# A nanobody against an Asp23/Gls24 family protein

The target is an envelope stress response protein of the bacterial Asp23/Gls24 family, and the binder is a nanobody of 124 residues. Every structure and every conclusion about binding here comes from computational prediction, not measurement.

Target sequence: MSSKTVTLKVNSVNIPLSFFVQTYFDRVMDGIVGSLEHTGTVETLMLDGSKDAIALTLNGLPVAMNEFVRHIVRRTAEGMISSLRGVDQINTFNISVAAGK

Starting nanobody: QVQLQESGGGLVQAGGSLRLSCAASGRTSSVYIMGWFRQAPGKEREFVAAVFWKDGYTYYADSVKGRFTISRDNAKNTVFLQMNSLKPEDTAVYYCAGYETRTGIVLLSDADYWGKGTQVTVSS

Predicted complex (target, then binder):
């Protein structure tokens, strides 16, 4: 099982993540992309959020999400992030998952 | 089951504009997203822009944001790419792409239908 690196930025600041939180974020991100076809090997997965937008990138390629998917993904991400110590307001965020080489 | 035909390519001077069209025919009611890719000689095909049929939400590659606009004519099953402020780097064959996904999430490189392409050449 290859190791994955999970990082989080909130309001452009890196937020340290415990092993449990990294594992949890990894599994949630896997669930979000689980309905995609023909993904091949996942090298990088990035979720970027702002007040009015959310963007998902797989291996540097854009993933289109309809309105419902954008809403559920955003609320899922914000729920996880807002539960972390040291996070008061979320103006922007980035969740990044990278496979080890 | 769906056929895509591009038009509107040609030769244009840097700083100029072109408008590409892509007409869809066949079983077009199954297409939920349409978009554009381009491929320059010796390079990999790259994403340019896409639009959702239902809500009109758009995606753009960073390299074209602010210069290109994707739009559609619902009655004609046609998407357009308005290309302004063209640069020599925009020279490529432009391909129309169509997507049938019903899951509401799709990797934009995984189009179900591709057109044959139209050449755009931007001279300096």
């Amino acid at each position: 099982m290859s190791s994955k690196t999970v990082t989080l930025k909130v309001n452009s600041v890196n937020i340290p993540l415990s092993f449990f939180v990294q594992t949890y974020f990894d599994r949630v991100m896997d669930g979000i992309v689980g309905s995609l076809e023909h993904t091949g090997t996942v090298e990088t997965l990035m979720l970027d959020g702002s007040k009015d937008a959310i963007a998902l990138t797989l291996n540097g390629l854009p993933v289109a999400m309809n309105e419902f998917v954008r809403h559920i993904v955003r609320r899922t991400a914000e729920g996880m992030i807002s539960s972390l110590r040291g996070v008061d307001q979320i103006n922007t965020f980035n969740i990044s998952v990278a496979a080890g080489k | 089951q769906v056929q895509l035909q591009e038009s509107g390519g040609g030769l244009v001077q840097a700083g100029g504009s072109l408008r590409l069209s892509c007409a869809a025919s066949g079983r077009t009611s199954s297409v939920y997203i349409m978009g554009w890719f381009r491929q320059a000689p010796g390079k990999e095909r790259e994403f340019v822009a896409a639009v959702f049929w239902k809500d009109g939400y758009t995606y753009y590659a960073d390299s074209v944001k602010g210069r290109f606009t994707i739009s559609r004519d619902n009655a004609k099953n046609t998407v357009f790419l308005q290309m302004n402020s063209l640069k020599p780097e925009d020279t490529a064959v432009y391909y129309c792409a169509g997507y049938e996904t019903r899951t509401g999430i799709v990797l934009l490189s995984d189009a179900d239908y591709w057109g044959k392409g139209t050449q755009v050449t931007v001279s300096s």

Residues are numbered sequentially along each chain, not by an antibody scheme. The target's site centers on a strand running from Leu61 to Met65, followed by Asn66 and a helix bearing Glu67, Val69 and Arg70. Nearby lie Leu58 and a loop from Ser35 to Thr39.

In the starting model, the nanobody's CDR3 runs alongside that strand, with the backbones of Gly104, Val106 and Leu108 hydrogen-bonded to those of target Asn66, Ala64 and Pro62, respectively. CDR2 reaches toward the helix. Each mutant is made from, and compared with, the running best.

## Phe52Ile + Trp53Leu

The Phe52Ile + Trp53Leu mutant is predicted to bind the target better. In CDR2, Phe52 lies against target Ala64, Met65 and Asn66, whereas the smaller Ile52 only grazes Met65, Asn66 and Arg70. Position 53 makes no lasting contact with either side chain, and binder Thr103 gains one with target Ser35. Removing aromatic bulk may help the loops settle, but the contacts do not clearly explain the gain. Both changes carry forward.

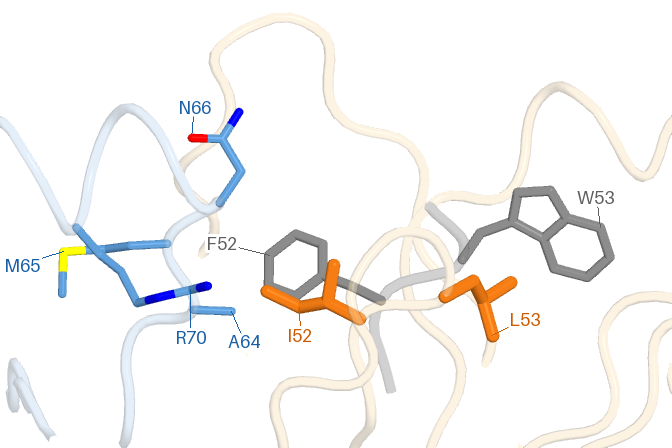
Phe52Ile + Trp53Leu near target Ala64, Met65, Asn66 and Arg70, with old side chains in gray, new ones in orange and target residues in blue. Dashes in these pictures mark polar contacts in a single prediction; some don't hold up in repeat predictions, and the text doesn't count them.

## Tyr59Trp + Ser109Trp

The modelled interaction between the target and the Tyr59Trp + Ser109Trp mutant suffers greatly. In CDR2, Trp59 keeps tyrosine's contact with target Ala64 but loses its hydrogen bond to the Met65 backbone. In CDR3, Trp109 presses against target Leu58 and Leu61, where serine merely brushes Leu61. Meanwhile binder Leu107 trades Leu61 for Leu36, and Leu108 loses its backbone bond to Pro62. The large rings may pry the paired backbones apart, and both are discarded.

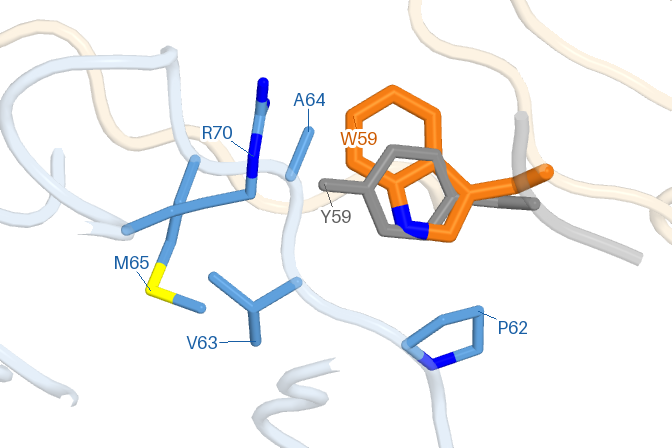
Tyr59Trp beside target Pro62, Val63, Ala64, Met65 and Arg70.

## Leu108Trp

Leu108Trp is likely, relative to the running best, to be highly detrimental to binding. Leu108 in CDR3 both hydrogen-bonds to the target's Pro62 backbone and rests its side chain on Pro62 and Ala64. With tryptophan, the complex cannot be modelled reliably, so its contacts are unknown. The indole may simply be too large for this spot, and leucine stays.

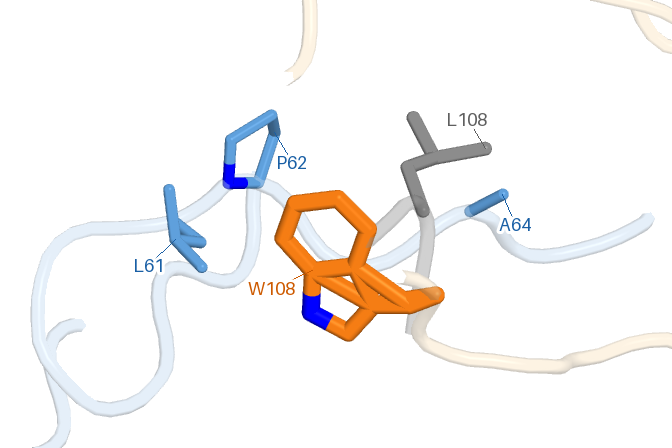
Leu108Trp beside target Leu61, Pro62 and Ala64.

## Arg102Ser + Leu107Ser

Should the binder carry Arg102Ser + Leu107Ser, its affinity is expected to fall. Position 102 in CDR3 has no persistent target contact before or after. Leu107 lies against target Leu61, while Ser107 only skims Leu36 and Pro62, and binder Tyr59 picks up Pro62. A small polar side chain covers leucines poorly, which makes position 107 the likelier cause, though neither change is tested alone. Neither is kept.

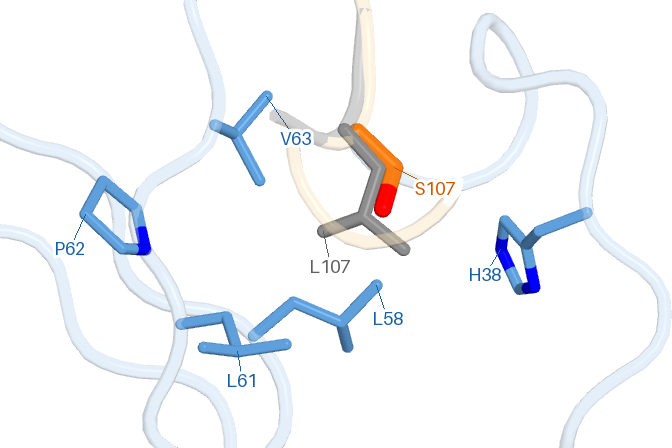
Leu107Ser among target His38, Leu58, Leu61, Pro62 and Val63.

## Tyr32Phe + Tyr59His

The Tyr32Phe + Tyr59His mutant binds the target better in the prediction. In CDR1, Tyr32 has no settled contact, but Phe32, lacking the hydroxyl, meets target Asn66. His59 keeps the contact with target Ala64 while giving up the hydrogen bond to Met65, and binder Ile105 gains target Ser35. The less polar ring at 32 plausibly sits closer to the target, although the credit cannot be divided. Both changes join the running best.

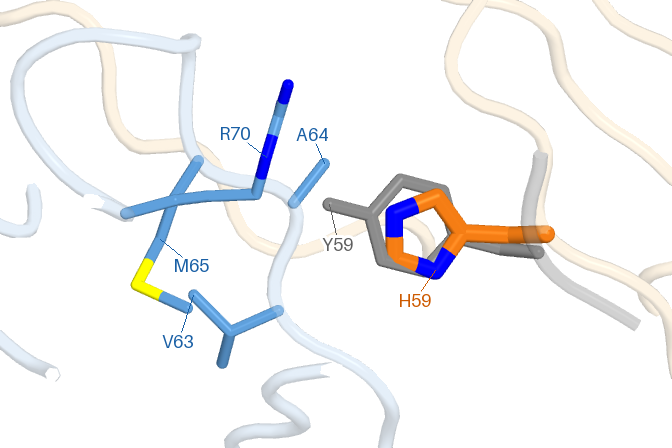
Tyr59His beside target Val63, Ala64, Met65 and Arg70.

## Asp110Asn

The predicted interaction between the target and the Asp110Asn mutant benefits. Asp110 in CDR3 lightly touches target His38, and Asn110 holds no regular contact. The gains appear elsewhere: binder Phe32 reaches target Ala64 and Leu107 reaches Thr39, although Ile105 loses Ser35. Removing a negative charge near the loop that carries target Glu37 may ease repulsion or the cost of shedding water. This change carries forward.

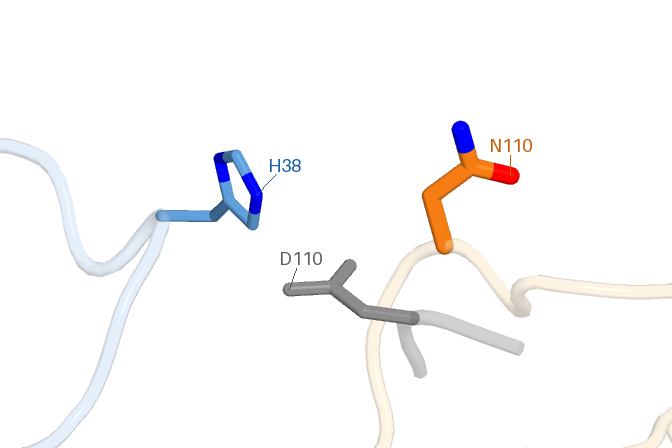
Asp110Asn near target His38.

## Ile33Leu + Gly104Ser

Ile33Leu + Gly104Ser is likely to be very damaging to binding. In CDR1, Leu33 firms up isoleucine's faint contact with target Ala64, but neighboring Phe32 loses its own. Ser104 keeps glycine's backbone bond to target Asn66 and adds further hydrogen bonding and packing there, while binder Asn110 bonds to the Glu37 backbone. These additions do not account for the loss. Position 104 may need glycine's compactness or backbone freedom, though Leu33 could also contribute. Both changes are dropped.

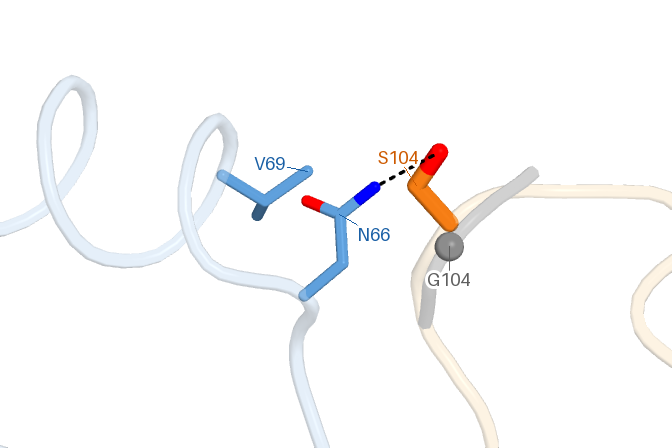
Gly104Ser beside target Asn66 and Val69.

## Phe32Ile + Ser109Gly

If the binder carries Phe32Ile + Ser109Gly, its computed affinity falls. Ile32 on the binder fails to maintain the ring's contacts with target Ala64 and Asn66, probably because it lacks the reach. Gly109 brushes target Leu61 just as serine does, though it may loosen CDR3. The running best stands.

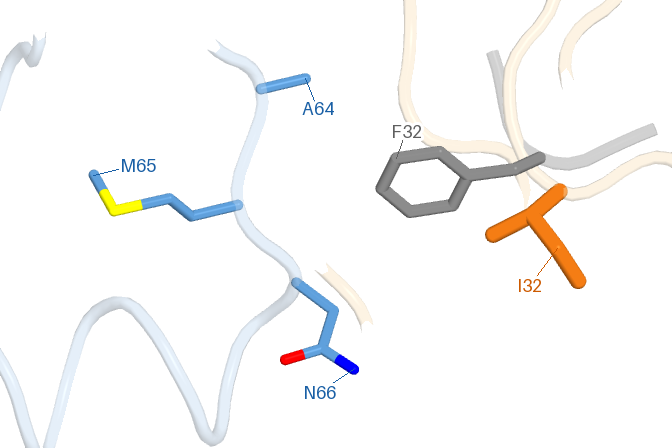
Phe32Ile near target Ala64, Met65 and Asn66.

## Phe32Tyr + Ser109Arg

The Phe32Tyr + Ser109Arg mutant is predicted to bind worse. Restoring the hydroxyl at 32 costs the contacts with target Ala64 and Asn66. Arg109 lies more fully against target Leu61 than serine does, and binder Asn110 bonds to the Glu37 backbone, but Leu107 loses Thr39. The result fits a preference for phenylalanine at 32, although the long, charged arginine may share the blame. Neither change is retained.

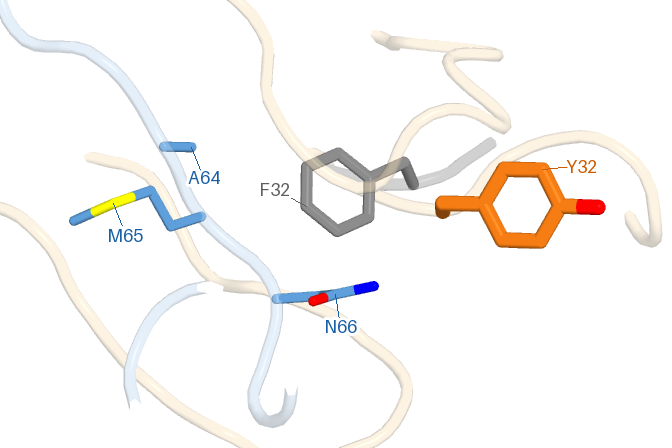
Phe32Tyr near target Ala64, Met65 and Asn66.

## Phe32Tyr + Leu108Asn

The computed interaction between the target and the Phe32Tyr + Leu108Asn mutant suffers severely. Tyr32 keeps target Asn66 but loses Ala64. Asn108 abandons Pro62 and Ala64 to hydrogen-bond with the target's His38 backbone, and the binding pose moves. Binder Thr101 now bonds to Glu37, and Arg102 and Thr103 to Asn66, while Gly104 loses its Asn66 bond and Ile105 leaves Leu36 and Val63.

Taken with Leu108Trp, this suggests that a medium-sized nonpolar side chain at 108 holds CDR3 in register. The mutant is set aside.

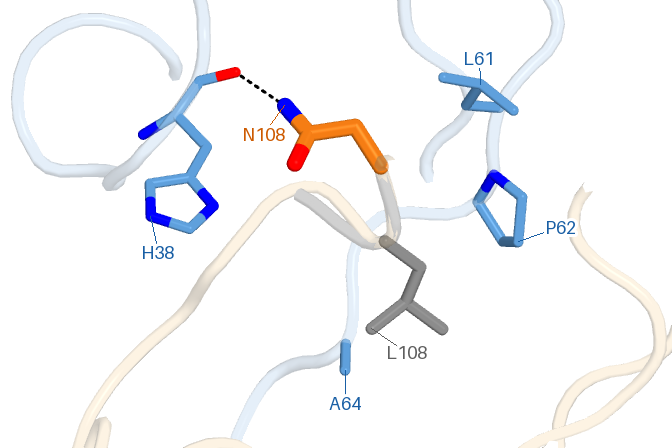
Leu108Asn among target His38, Leu61, Pro62 and Ala64.

## Val106Met

Val106Met is likely to be detrimental to binding. Met106 preserves this CDR3 position's backbone bond to target Ala64, but binder Phe32 loses its contact with that same residue. Valine's β-branched side chain favors an extended backbone, and the longer, more flexible methionine may support the pairing less well. Valine stays.

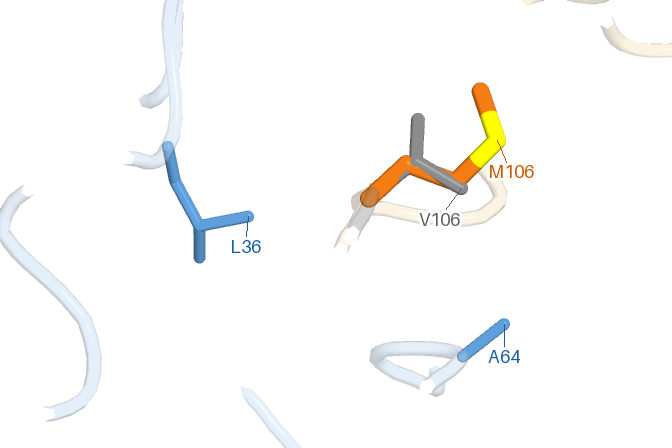
Val106Met near target Leu36 and Ala64.

## Gly104Val

With Gly104Val, the binder's affinity is expected to fall sharply. Val104 retains the backbone bond to target Asn66 and adds side-chain contacts with Asn66 and Val69, yet binder Phe32 loses Ala64 and Leu107 loses Thr39. This lone change shows that replacing the glycine can be enough to harm the design, perhaps because a side chain wedges CDR3 away from its preferred seat. Glycine is retained.

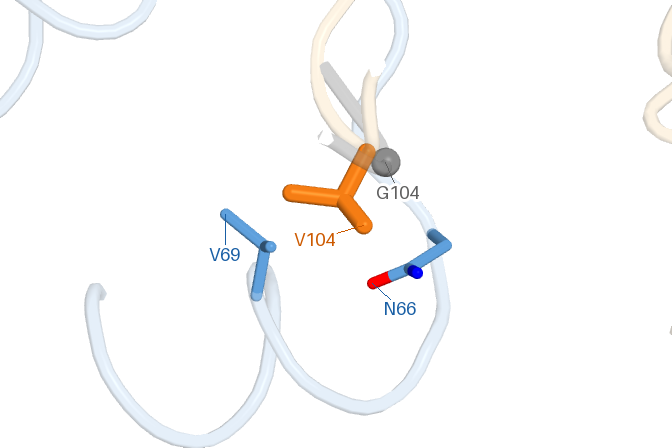
Gly104Val beside target Asn66 and Val69.

## Gly104Glu + Ile105Met

The Gly104Glu + Ile105Met mutant binds worse in the model. Glu104 also keeps the backbone bond and leans on target Asn66 and Val69. Met105 retains isoleucine's contacts with target Leu36, Val63 and Met65 and extends to the target's Ile32 and Val69, but binder Phe32 loses both Ala64 and Asn66. The penalty is milder than with valine at 104. Flexible glutamate may be easier to accommodate, or methionine may compensate in this nonpolar patch. Neither change carries forward.

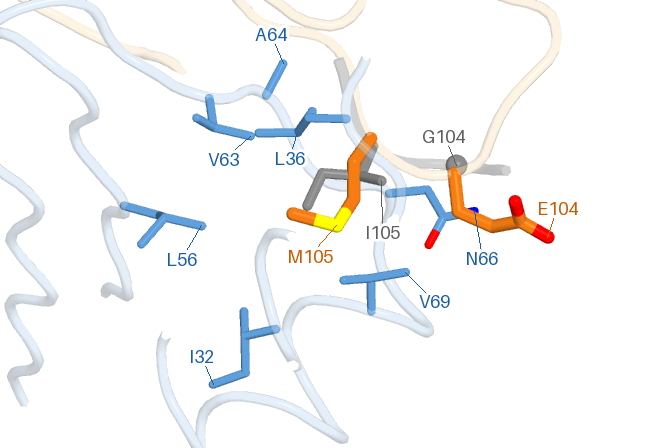
Gly104Glu + Ile105Met among target Ile32, Leu36, Val63, Asn66 and Val69.

## Phe32Val + Tyr57Ala

The predicted interaction between the target and the Phe32Val + Tyr57Ala mutant suffers. Val32 loses the ring's contacts with target Ala64 and Asn66. In CDR2, Tyr57 lies against target Arg70 and hydrogen-bonds to the Ile54 backbone, whereas Ala57 merely grazes Arg70. Binder Asp55 and Asn110 gain bonds to the backbones of Glu67 and Glu37, respectively, and Thr103 meets Ser35. These apparently cannot make up for the lost rings, and the mutant is discarded.

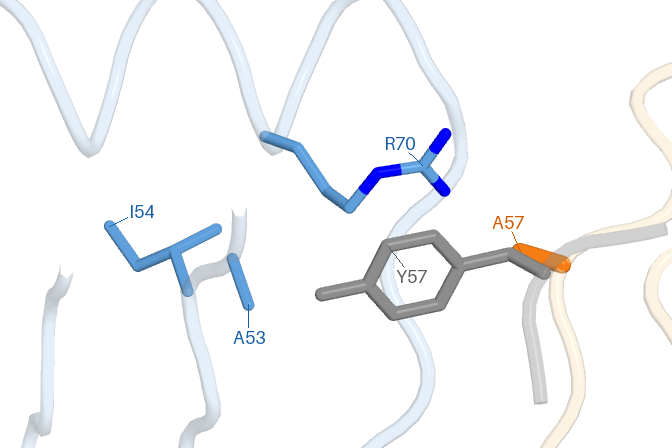
Tyr57Ala near target Ala53, Ile54 and Arg70.

## Asp55Tyr

Asp55Tyr is likely to be strongly detrimental to binding. Asp55 in CDR2 forms a salt bridge with target Arg70, despite sitting close to the similarly charged Glu67. Tyr55 removes both attraction and repulsion and lies against Asn66 and Glu67 instead. Binder Tyr57 also loses its bond to Ile54, and Phe32 its contact with Ala64. The salt bridge appears to be worth more than the repulsion costs, although tyrosine's bulk may add to the damage. Aspartate stays.

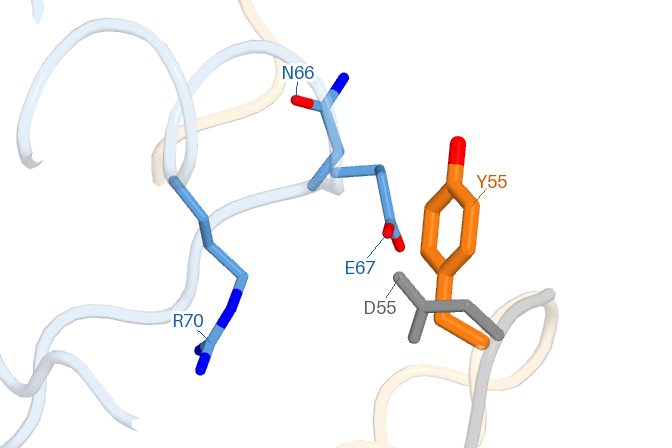
Asp55Tyr beside target Asn66, Glu67 and Arg70.

## Ile52Thr + His59Tyr

Should the binder carry Ile52Thr + His59Tyr, its predicted affinity holds roughly steady. Thr52 grazes target Met65 and Arg70 as isoleucine does. His59, which in the running best rests on target Pro62, gives way to a tyrosine that regains Ala64 and the hydrogen bond to the Met65 backbone. Binder Phe32 also gains Met65. Either both positions are tolerant or the effects cancel, and the running best is unchanged.

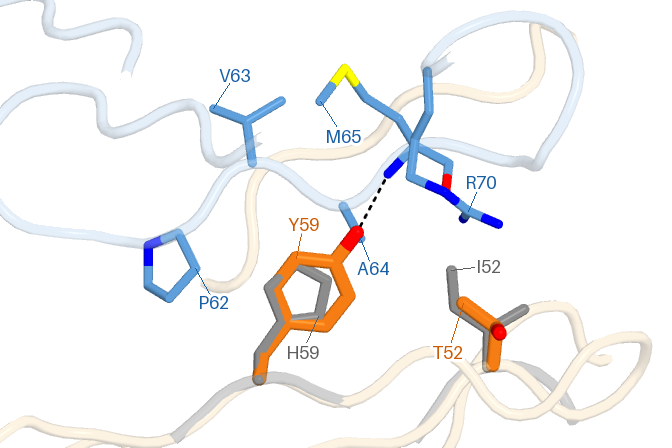
Ile52Thr + His59Tyr near target Pro62, Val63, Ala64, Met65 and Arg70.

## The final design

The best design overall carries Tyr32Phe + Phe52Ile + Trp53Leu + Tyr59His + Asp110Asn. It is predicted to bind far better than the starting nanobody, and its interface is modelled with confidence.

Final nanobody: QVQLQESGGGLVQAGGSLRLSCAASGRTSSVFIMGWFRQAPGKEREFVAAVILKDGYTHYADSVKGRFTISRDNAKNTVFLQMNSLKPEDTAVYYCAGYETRTGIVLLSNADYWGKGTQVTVSS

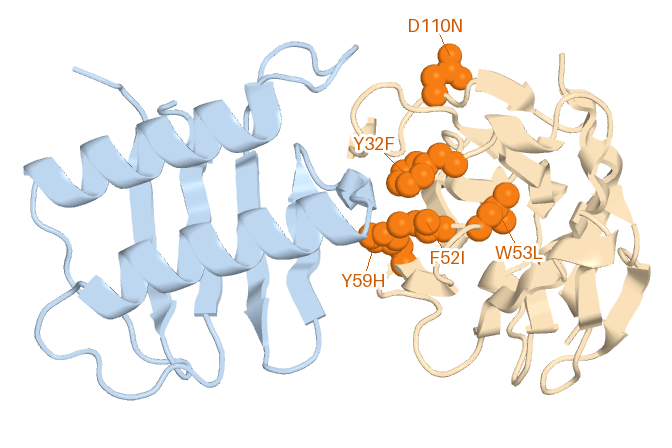
The whole final complex, with the target in pale blue, the binder in pale orange and the side chains that differ from the start as orange spheres.

## What this target wants from a binder

The predictions favor a CDR3 that pairs its backbone with target Pro62, Ala64 and Asn66, using glycine at 104, valine at 106 and leucine at 108. Between these, nonpolar side chains cover nonpolar target surface: Ile105 meets Leu36, Val63 and Met65, and Leu107 meets Leu58 and Leu61, along with Thr39. Just beyond, the models prefer neutral asparagine to aspartate at 110.

Around this core, the favored design places Phe32 against target Ala64 and Asn66, framework Phe47 against Pro62, and an acidic Asp55 and aromatic Tyr57 at Arg70. Binder positions 52 and 59 seem more forgiving, with isoleucine and histidine faring about as well as threonine and tyrosine.

The predictions argue against adding a side chain at 104, making 108 bulky or polar, or giving up the salt bridge at 55. Less directly, because the evidence comes from paired changes, they discourage replacing Phe32, shrinking 57 or 107, and putting large residues at 109. Extra contacts are a poor bargain here when they disturb the backbone pairing or the side chains around it.